# Mutating a nanobody against a DUF4326 domain-containing protein

The target, a DUF4326 domain-containing protein from Streptomycetaceae: MPVRLRGSRLTAETLSKGCVYVGQGSPYANPFRPGTPSASFPGTSMTAEEAVDLFAATLRGPVGRRYAERFATRLRGLDLVCTCPLDVPCHAGVLLRLANESPLGRPETPGSTHYLEGTTR

The starting nanobody, numbered sequentially along its chain: EVQLLESGGGEVQPGGSLRLSCAASGFTISDYILSWYRQAPGKQREWVSTILTLGRTGYAESVKGRFTISRDNAKNTLYLQMSSLRAEDTAVYYCAKDNADRPLGRVYVDSWGQGTLVTVKP

Predicted starting complex, target first:
């Protein structure tokens, strides 16, 4: 079962088997950075939760869906490496769900996010 | 074609309540960040509230505890429940939709509704 790992690009390169770096500088990076000014909530700093929501929303949008399909195919079955602490929300969790969640027609229990809540992010 | 149509504005006494609606067409609201803004006469348009795609909400300090943003995905409609209204809440209220592609991590409003007038009588 693929998991989220904390590490750098070098960590992923050293491990090499069954993992991929998805942090800053990778094709999978989240362009929304916690601590920067929030456009969604003017006058506030972006939280990790907002950054992850924006990442997920972008992949569901009309332009982002094509990237989402490519990302899902390329990341299926791989552990995902990012520098975020495991107890902080991270876009790597979105990518794990995207790549490994059951296809349409076999949904998890409605309203359940258990498989996402089981990751530390 | 993207369209946003506000309704539910009107005249209300101080302390009263109104519910604004924004019917959306041409896009699925759950895929976008949605906001309410308002503009009082002679002032710049100001942010009121935002709902993110996963349901997190945020509010301008001036309306916290009095206004609630929500949406009904089945009706493709955004709402603003306003309570404890004050004279300073008098404004034209606009719903807003963010950009589709969010390039380079930039989020901005790319579509506005026509607005609905809320008047809180003295």
């Amino acid at each position: 079962m693929p998991v989220r790992l904390r590490g750098s690009r070098l960590t992923a390169e050293t491990l090499s088997k069954g993992c991929v770096y998805v942090g800053q500088g990778s094709p999978y990076a989240n362009p929304f950075r916690p601590g920067t000014p929030s456009a969604s909530f003017p006058g506030t700093s972006m939280t990790a939760e907002e950054a992850v929501d924006l990442f997920a929303a972008t992949l569901r949008g009309p332009v982002g869906r094509r990237y989402a399909e490519r990302f899902a195919t390329r990341l299926r079955g791989l552990d995902l490496v990012c520098t975020c602490p495991l107890d902080v929300p991270c876009h790597a969790g979105v990518l794990l769900r995207l790549a490994n969640e059951s296809p349409l027609g076999r949904p998890e229990t409605p309203g359940s996010t258990h498989y996402l809540e089981g990751t530390t992010r | 074609e993207v369209q946003l149509l506000e309704s539910g504005g009107g005249e209300v006494q101080p302390g009263g309540s109104l519910r604004l609606s924004c019917a959306a067409s041409g896009f699925t609201i759950s895929d976008y960040i949605l906001s309410w803004y308002r503009q009082a006469p002679g002032k710049q348009r100001e942010w009121v509230s935002t709902i993110l795609t996963l349901g997190r909400t945020g509010y301008a300090e001036s309306v916290k505890g009095r206004f609630t943003i929500s949406r009904d995905n089945a009706k493709n409609t955004l709402y603003l429940q306003m309570s404890s209204l004050r004279a300073e809440d008098t404004a034209v209220y606009y719903c807003a939709k963010d950009n589709a592609d969010r390039p380079l991590g930039r989020v901005y409003v790319d579509s506005w509704g026509q607005g609905t007038l809320v008047t809180v009588k003295p």

All structures and binding changes here are computed predictions, not measurements.

## 1. G58 and R102

Q: Does binding get better or worse with G to E at position 58 and R to W at position 102? In the binder, CDR2's G58 grazes target F41, while CDR3's R102 rests against target F32 and T58.

A: Far worse, the model predicts, with no reliable pose. Either larger side chain might crowd the interface. The starting nanobody remains the parent sequence.

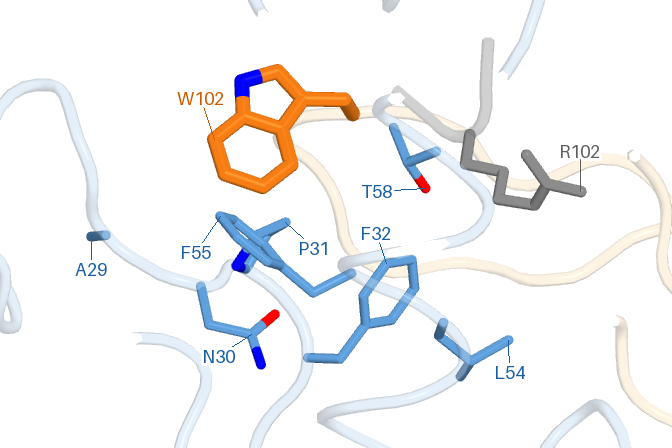
R to W at position 102, overlaid on the parent's pose, with the old side chain gray, the new one orange and target residues including F32 and T58 blue. Each close-up shows one of several predicted models, with close polar atoms joined by dashes; the text follows the consensus of the predictions, so the two can differ.

## 2. D31 and L52

Q: Are D to I at position 31 and L to K at position 52 favourable? CDR1's D31 forms a salt bridge with target R60, and CDR2's L52 lies against target F41, E50 and D53.

A: No, predicted binding falls sharply, and both mutations are dropped. The pose is uncertain, but losing a charge pair or burying a lysine could be responsible.

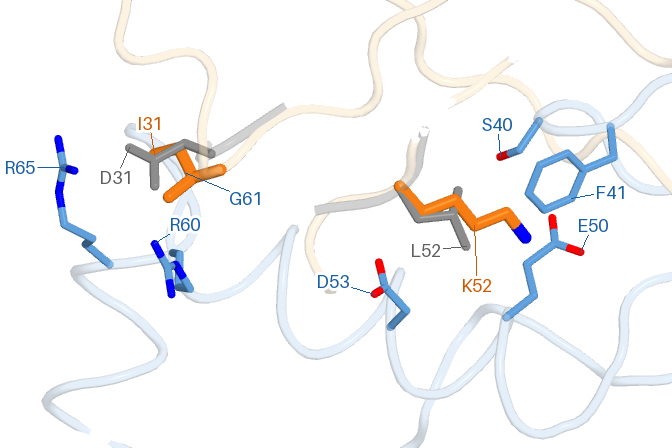
D to I at position 31 and L to K at position 52, overlaid on the parent's pose near target F41, D53 and R60.

## 3. V107

Q: Does V to I at position 107 impair binding? This CDR3 valine nestles among target F32, A39 and L54.

A: Yes, modelled binding weakens, so valine stays. No dependable pose emerges; perhaps this hydrophobic patch has little room for a larger branched side chain.

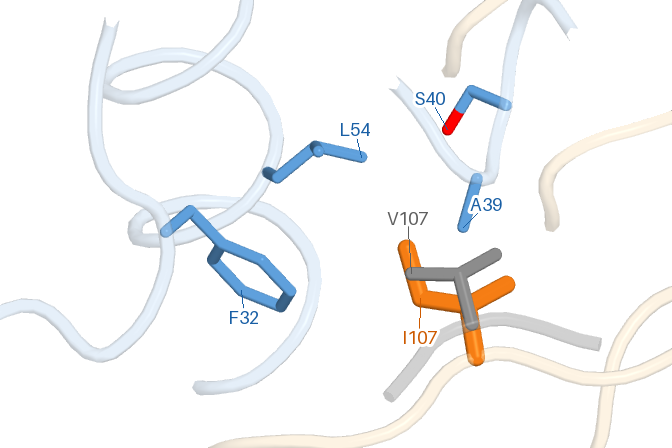
V to I at position 107, beside target F32, A39 and L54.

## 4. A100

Q: Is binding better or worse with A to S at position 100, where CDR3 brushes target G61?

A: Worse, according to the prediction, and alanine stays. The model cannot place this design confidently, and such a faint contact does little to explain the loss.

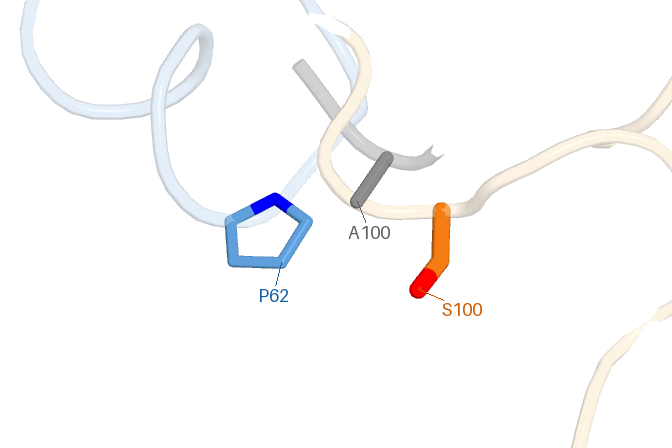
A to S at position 100, near target P62.

## 5. T50 and D101

Q: Would T to N at position 50 with D to Y at position 101 be favourable? CDR2's T50 touches target S40 and F41 and hydrogen-bonds to that serine's backbone. CDR3's D101 leans on target V63.

A: No, the pair is predicted to be strongly unfavourable and is discarded. No clear pose forms. Asparagine may fit poorly beside target F41, or tyrosine may be too bulky.

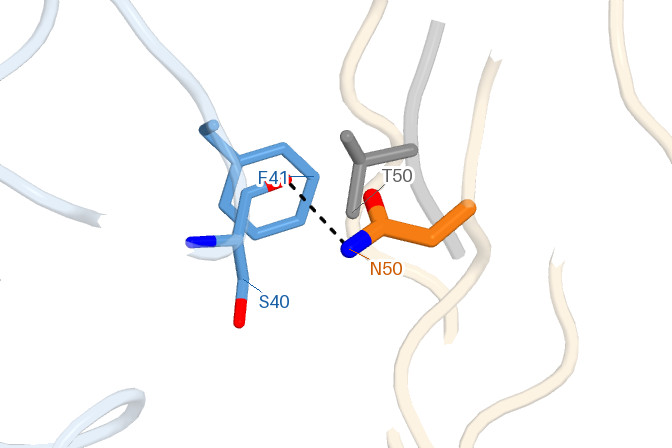
T to N at position 50, beside target S40 and F41.

## 6. G55 and G105

Q: Do G to I at position 55 and G to L at position 105 impair binding? CDR2's G55 skims target D53, and CDR3's G105 just reaches target P31 and F32.

A: Yes, computed binding suffers badly, with no trustworthy pose, so both glycines stay. Glycine allows tight turns and close approaches, which either loop may need.

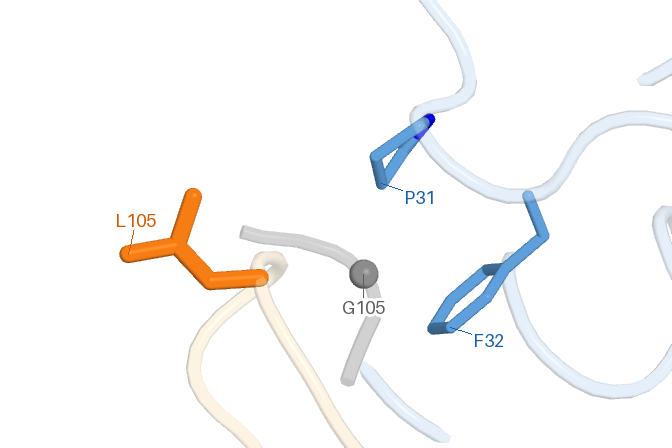
G to L at position 105, near target P31 and F32.

## 7. D101

Q: Does binding improve or decline with D to T at position 101 alone, where CDR3 meets target V63?

A: It is predicted to decline, so aspartate stays. The pose is unresolved. Threonine would seem a reasonable neighbour for valine, so that contact does not explain the result.

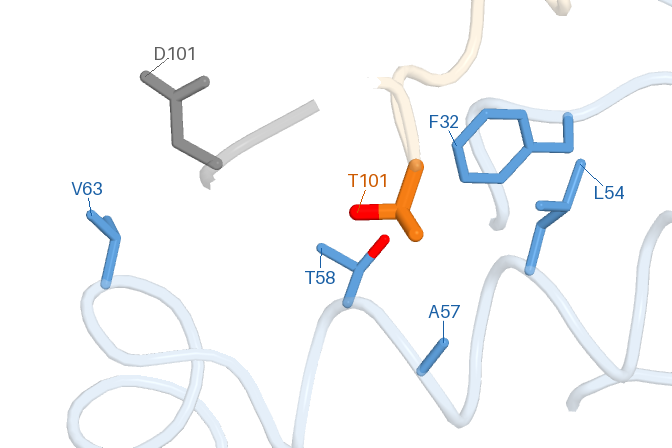
D to T at position 101, overlaid on the parent's pose near target T58 and V63.

## 8. R102 and V107

Q: Are R to L at position 102 and V to Q at position 107 favourable? In CDR3, R102 contacts target F32 and T58, while V107 contacts target F32, A39 and L54.

A: They are about neutral in the prediction, and the parent sequence stands. Binder L102 sits against target P31, T58 and Y67. Binder Q107 still touches target A39 and L54 and adds a hydrogen bond to S40. The new contacts may offset those lost.

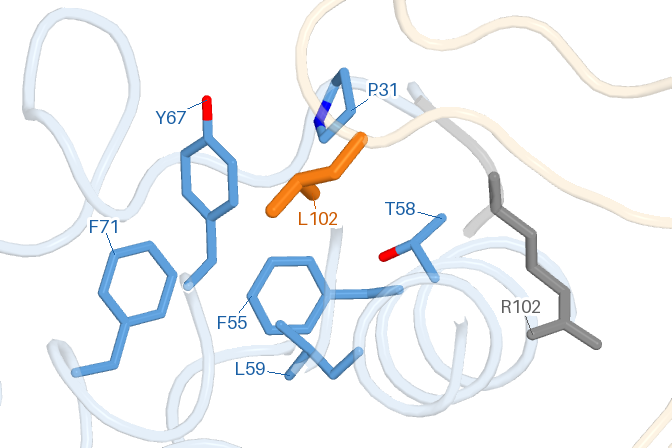
R to L at position 102 near target P31, T58 and Y67, with the parent overlaid on the new pose.

## 9. S30

Q: Does S to W at position 30 impair binding? This CDR1 serine has no consistent contact with the target.

A: No, it improves predicted binding, and this design becomes the parent sequence. The tryptophan lies against target R106. Its broad ring suits an arginine neighbour and probably extends the interface beyond serine's reach.

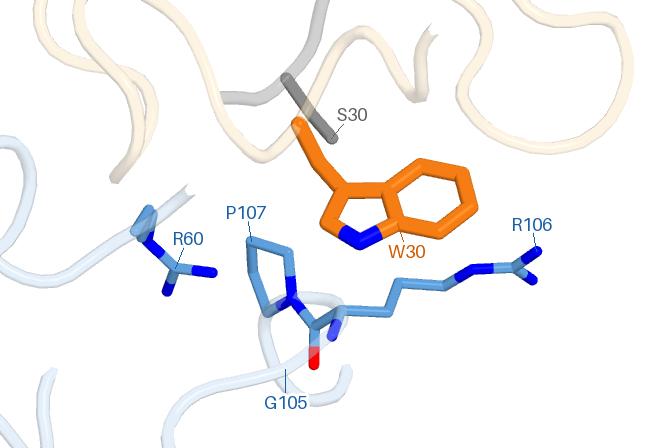
S to W at position 30, near target R60, R106 and P107.

## 10. D31 and L52

Q: Does binding get better or worse with D to Y at position 31 and L to V at position 52? Binder D31 pairs with target R60, and binder L52 spans target F41, E50 and D53.

A: Far worse, by the model's estimate, and neither is kept. The tyrosine touches target R60 without a salt bridge, and the shorter valine reaches only F41. The binder shifts and gains CDR3 contacts, apparently too little to compensate.

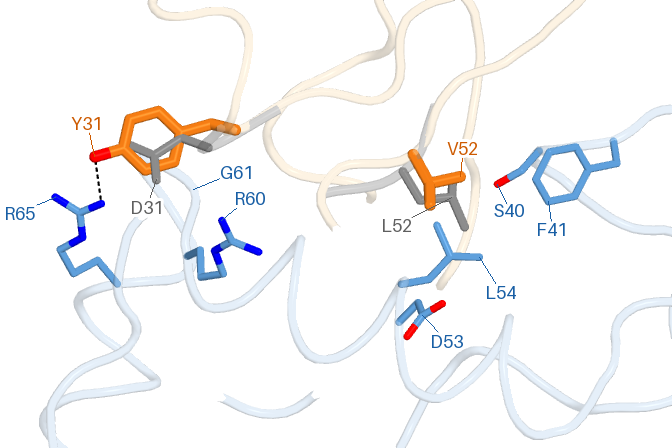
D to Y at position 31 and L to V at position 52, near target F41, D53 and R60.

## 11. R56

Q: Is R to T at position 56 favourable? This CDR2 arginine now lies along target F41, E49 and E50.

A: It is predicted to be neither favourable nor harmful, so arginine stays. In a shifted pose, threonine touches target F41 and E49 and hydrogen-bonds to D53. CDR3 loses contacts with target T58 and F32, possibly cancelling the gain.

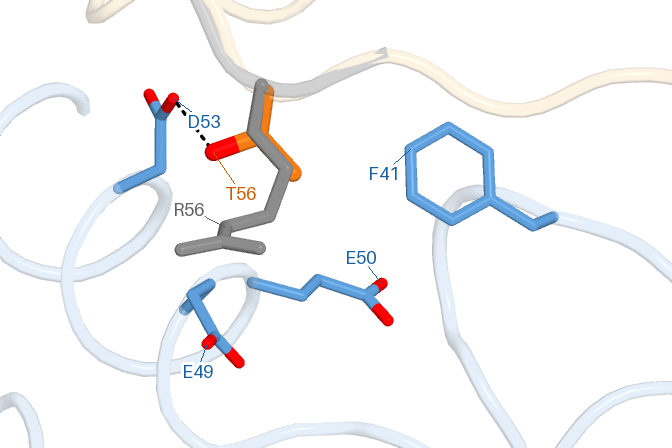
R to T at position 56 near target F41, E49 and D53, with the parent overlaid on the new pose.

## 12. T50

Q: Does T to F at position 50 impair binding? In the current parent sequence, this CDR2 threonine sits against target F41.

A: Yes, expected binding drops steeply, and the mutation is rejected. With no credible pose, one guess is that another aromatic ring cannot fit here.

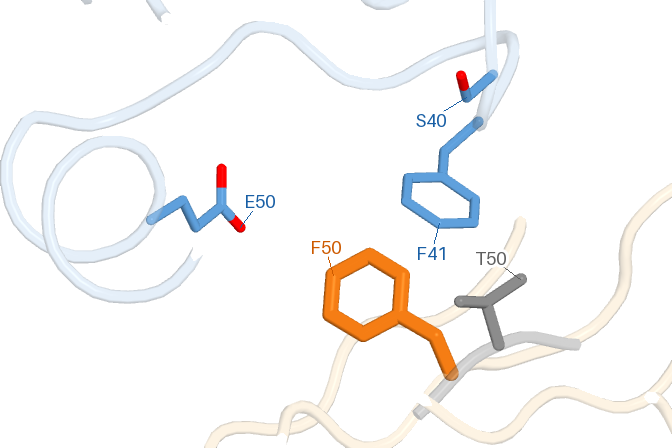
T to F at position 50, near target S40, F41 and E50.

## 13. T50

Q: Is binding better or worse with T to I at position 50, at the same contact with target F41?

A: Far worse in the model, with no settled pose, so threonine stays. Isoleucine branches like threonine but is larger and lacks the hydroxyl. Together with the other mutations here, this suggests a need for a small polar residue.

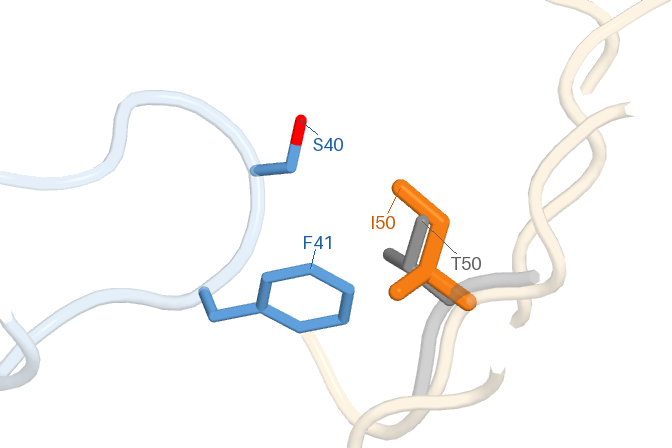
T to I at position 50, beside target S40 and F41.

## 14. I33 and P103

Q: Are I to P at position 33 and P to E at position 103 favourable? CDR1's I33 rests on target A57, while CDR3's P103 makes no lasting target contact.

A: Yes, predicted binding improves, and both join the parent sequence. Binder E103 hydrogen-bonds to target Y67, binder P33 only grazes target L54 and A57, and binder L52 gains contact with target S40. The new bond or altered loop shapes could help, but neither mutation is tested alone.

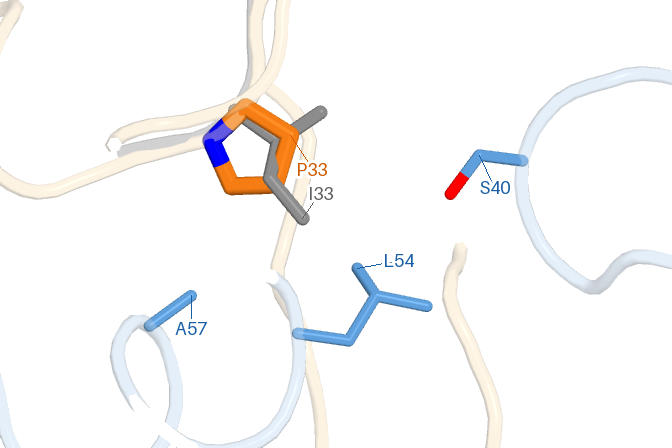
I to P at position 33, near target S40, L54 and A57.

## 15. L54 and R56

Q: Do L to R at position 54 and R to S at position 56 impair binding? CDR2's L54 touches target D53, A56, L116 and T119, with a backbone hydrogen bond to D53. Binder R56 contacts target F41, E49 and E50.

A: Yes, modelled binding is impaired, and both are dropped. The new arginine retains only the contacts with target D53, while serine hydrogen-bonds to target E49. Binder T53 also loses its backbone bond to target D53. Reduced packing probably outweighs new CDR1 contacts with target R60.

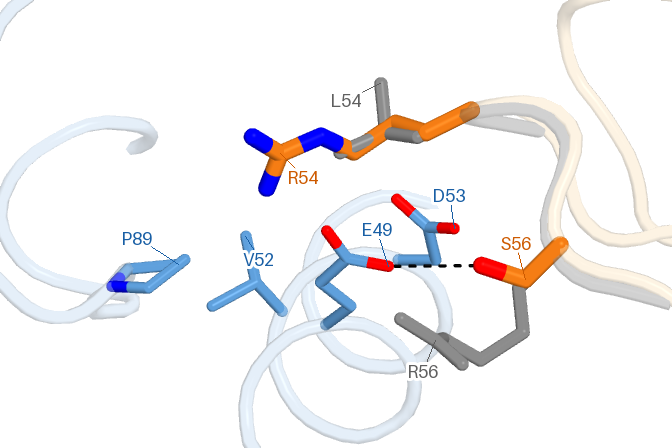
L to R at position 54 and R to S at position 56 near target E49 and D53, with the parent overlaid on the new pose.

## 16. N99

Q: Does binding get better or worse with N to Y at position 99? This CDR3 asparagine has no stable contact with the target.

A: Better, the model predicts, and the mutation is kept. Tyrosine only brushes target V63, so direct contact hardly explains the gain.

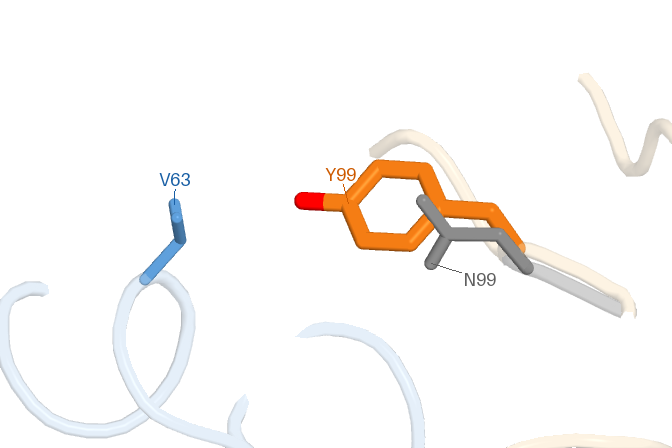
N to Y at position 99, near target V63.

## What the predictions favour

Design 16 is the best overall, carrying W30, P33, Y99 and E103: EVQLLESGGGEVQPGGSLRLSCAASGFTIWDYPLSWYRQAPGKQREWVSTILTLGRTGYAESVKGRFTISRDNAKNTLYLQMSSLRAEDTAVYYCAKDYADRELGRVYVDSWGQGTLVTVKP

It is predicted to bind far better than the starting nanobody, with a confidently modelled interface.

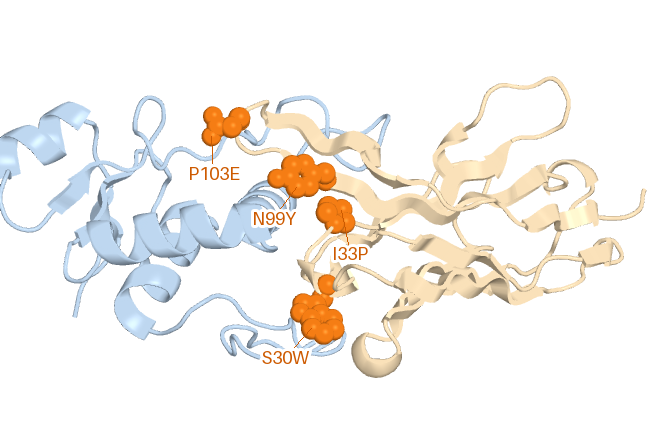
The whole final complex, with the target pale blue, the binder pale orange and the mutated side chains as orange spheres.

In CDR1, the predictions favour a large aromatic at position 30 against target R106 and P107, and an acidic residue at 31 paired with target R60 and R65.

Around target F41, they favour the binder's framework W47, a small polar T50 and a leucine at 52. Binder T53 and the backbone of binder L54 hydrogen-bond to target D53, while position 56 accepts arginine or threonine.

In CDR3, R102 bonds to the backbone of target P27 and A29, E103 bonds to target Y67, and a compact V107 covers target F32, A39 and L54. Leucine at 102 with glutamine at 107 is tolerated in the starting nanobody. Tyrosine is favoured at 99, while binder E103 and P33 are supported only as a pair.

The predictions argue against larger residues at binder position 50, serine at 100, threonine at 101 and isoleucine at 107. The paired mutations tried at 31 and 52, 54 and 56, 55 and 105, and 58 and 102 are also best avoided, although the blame within each pair is unresolved.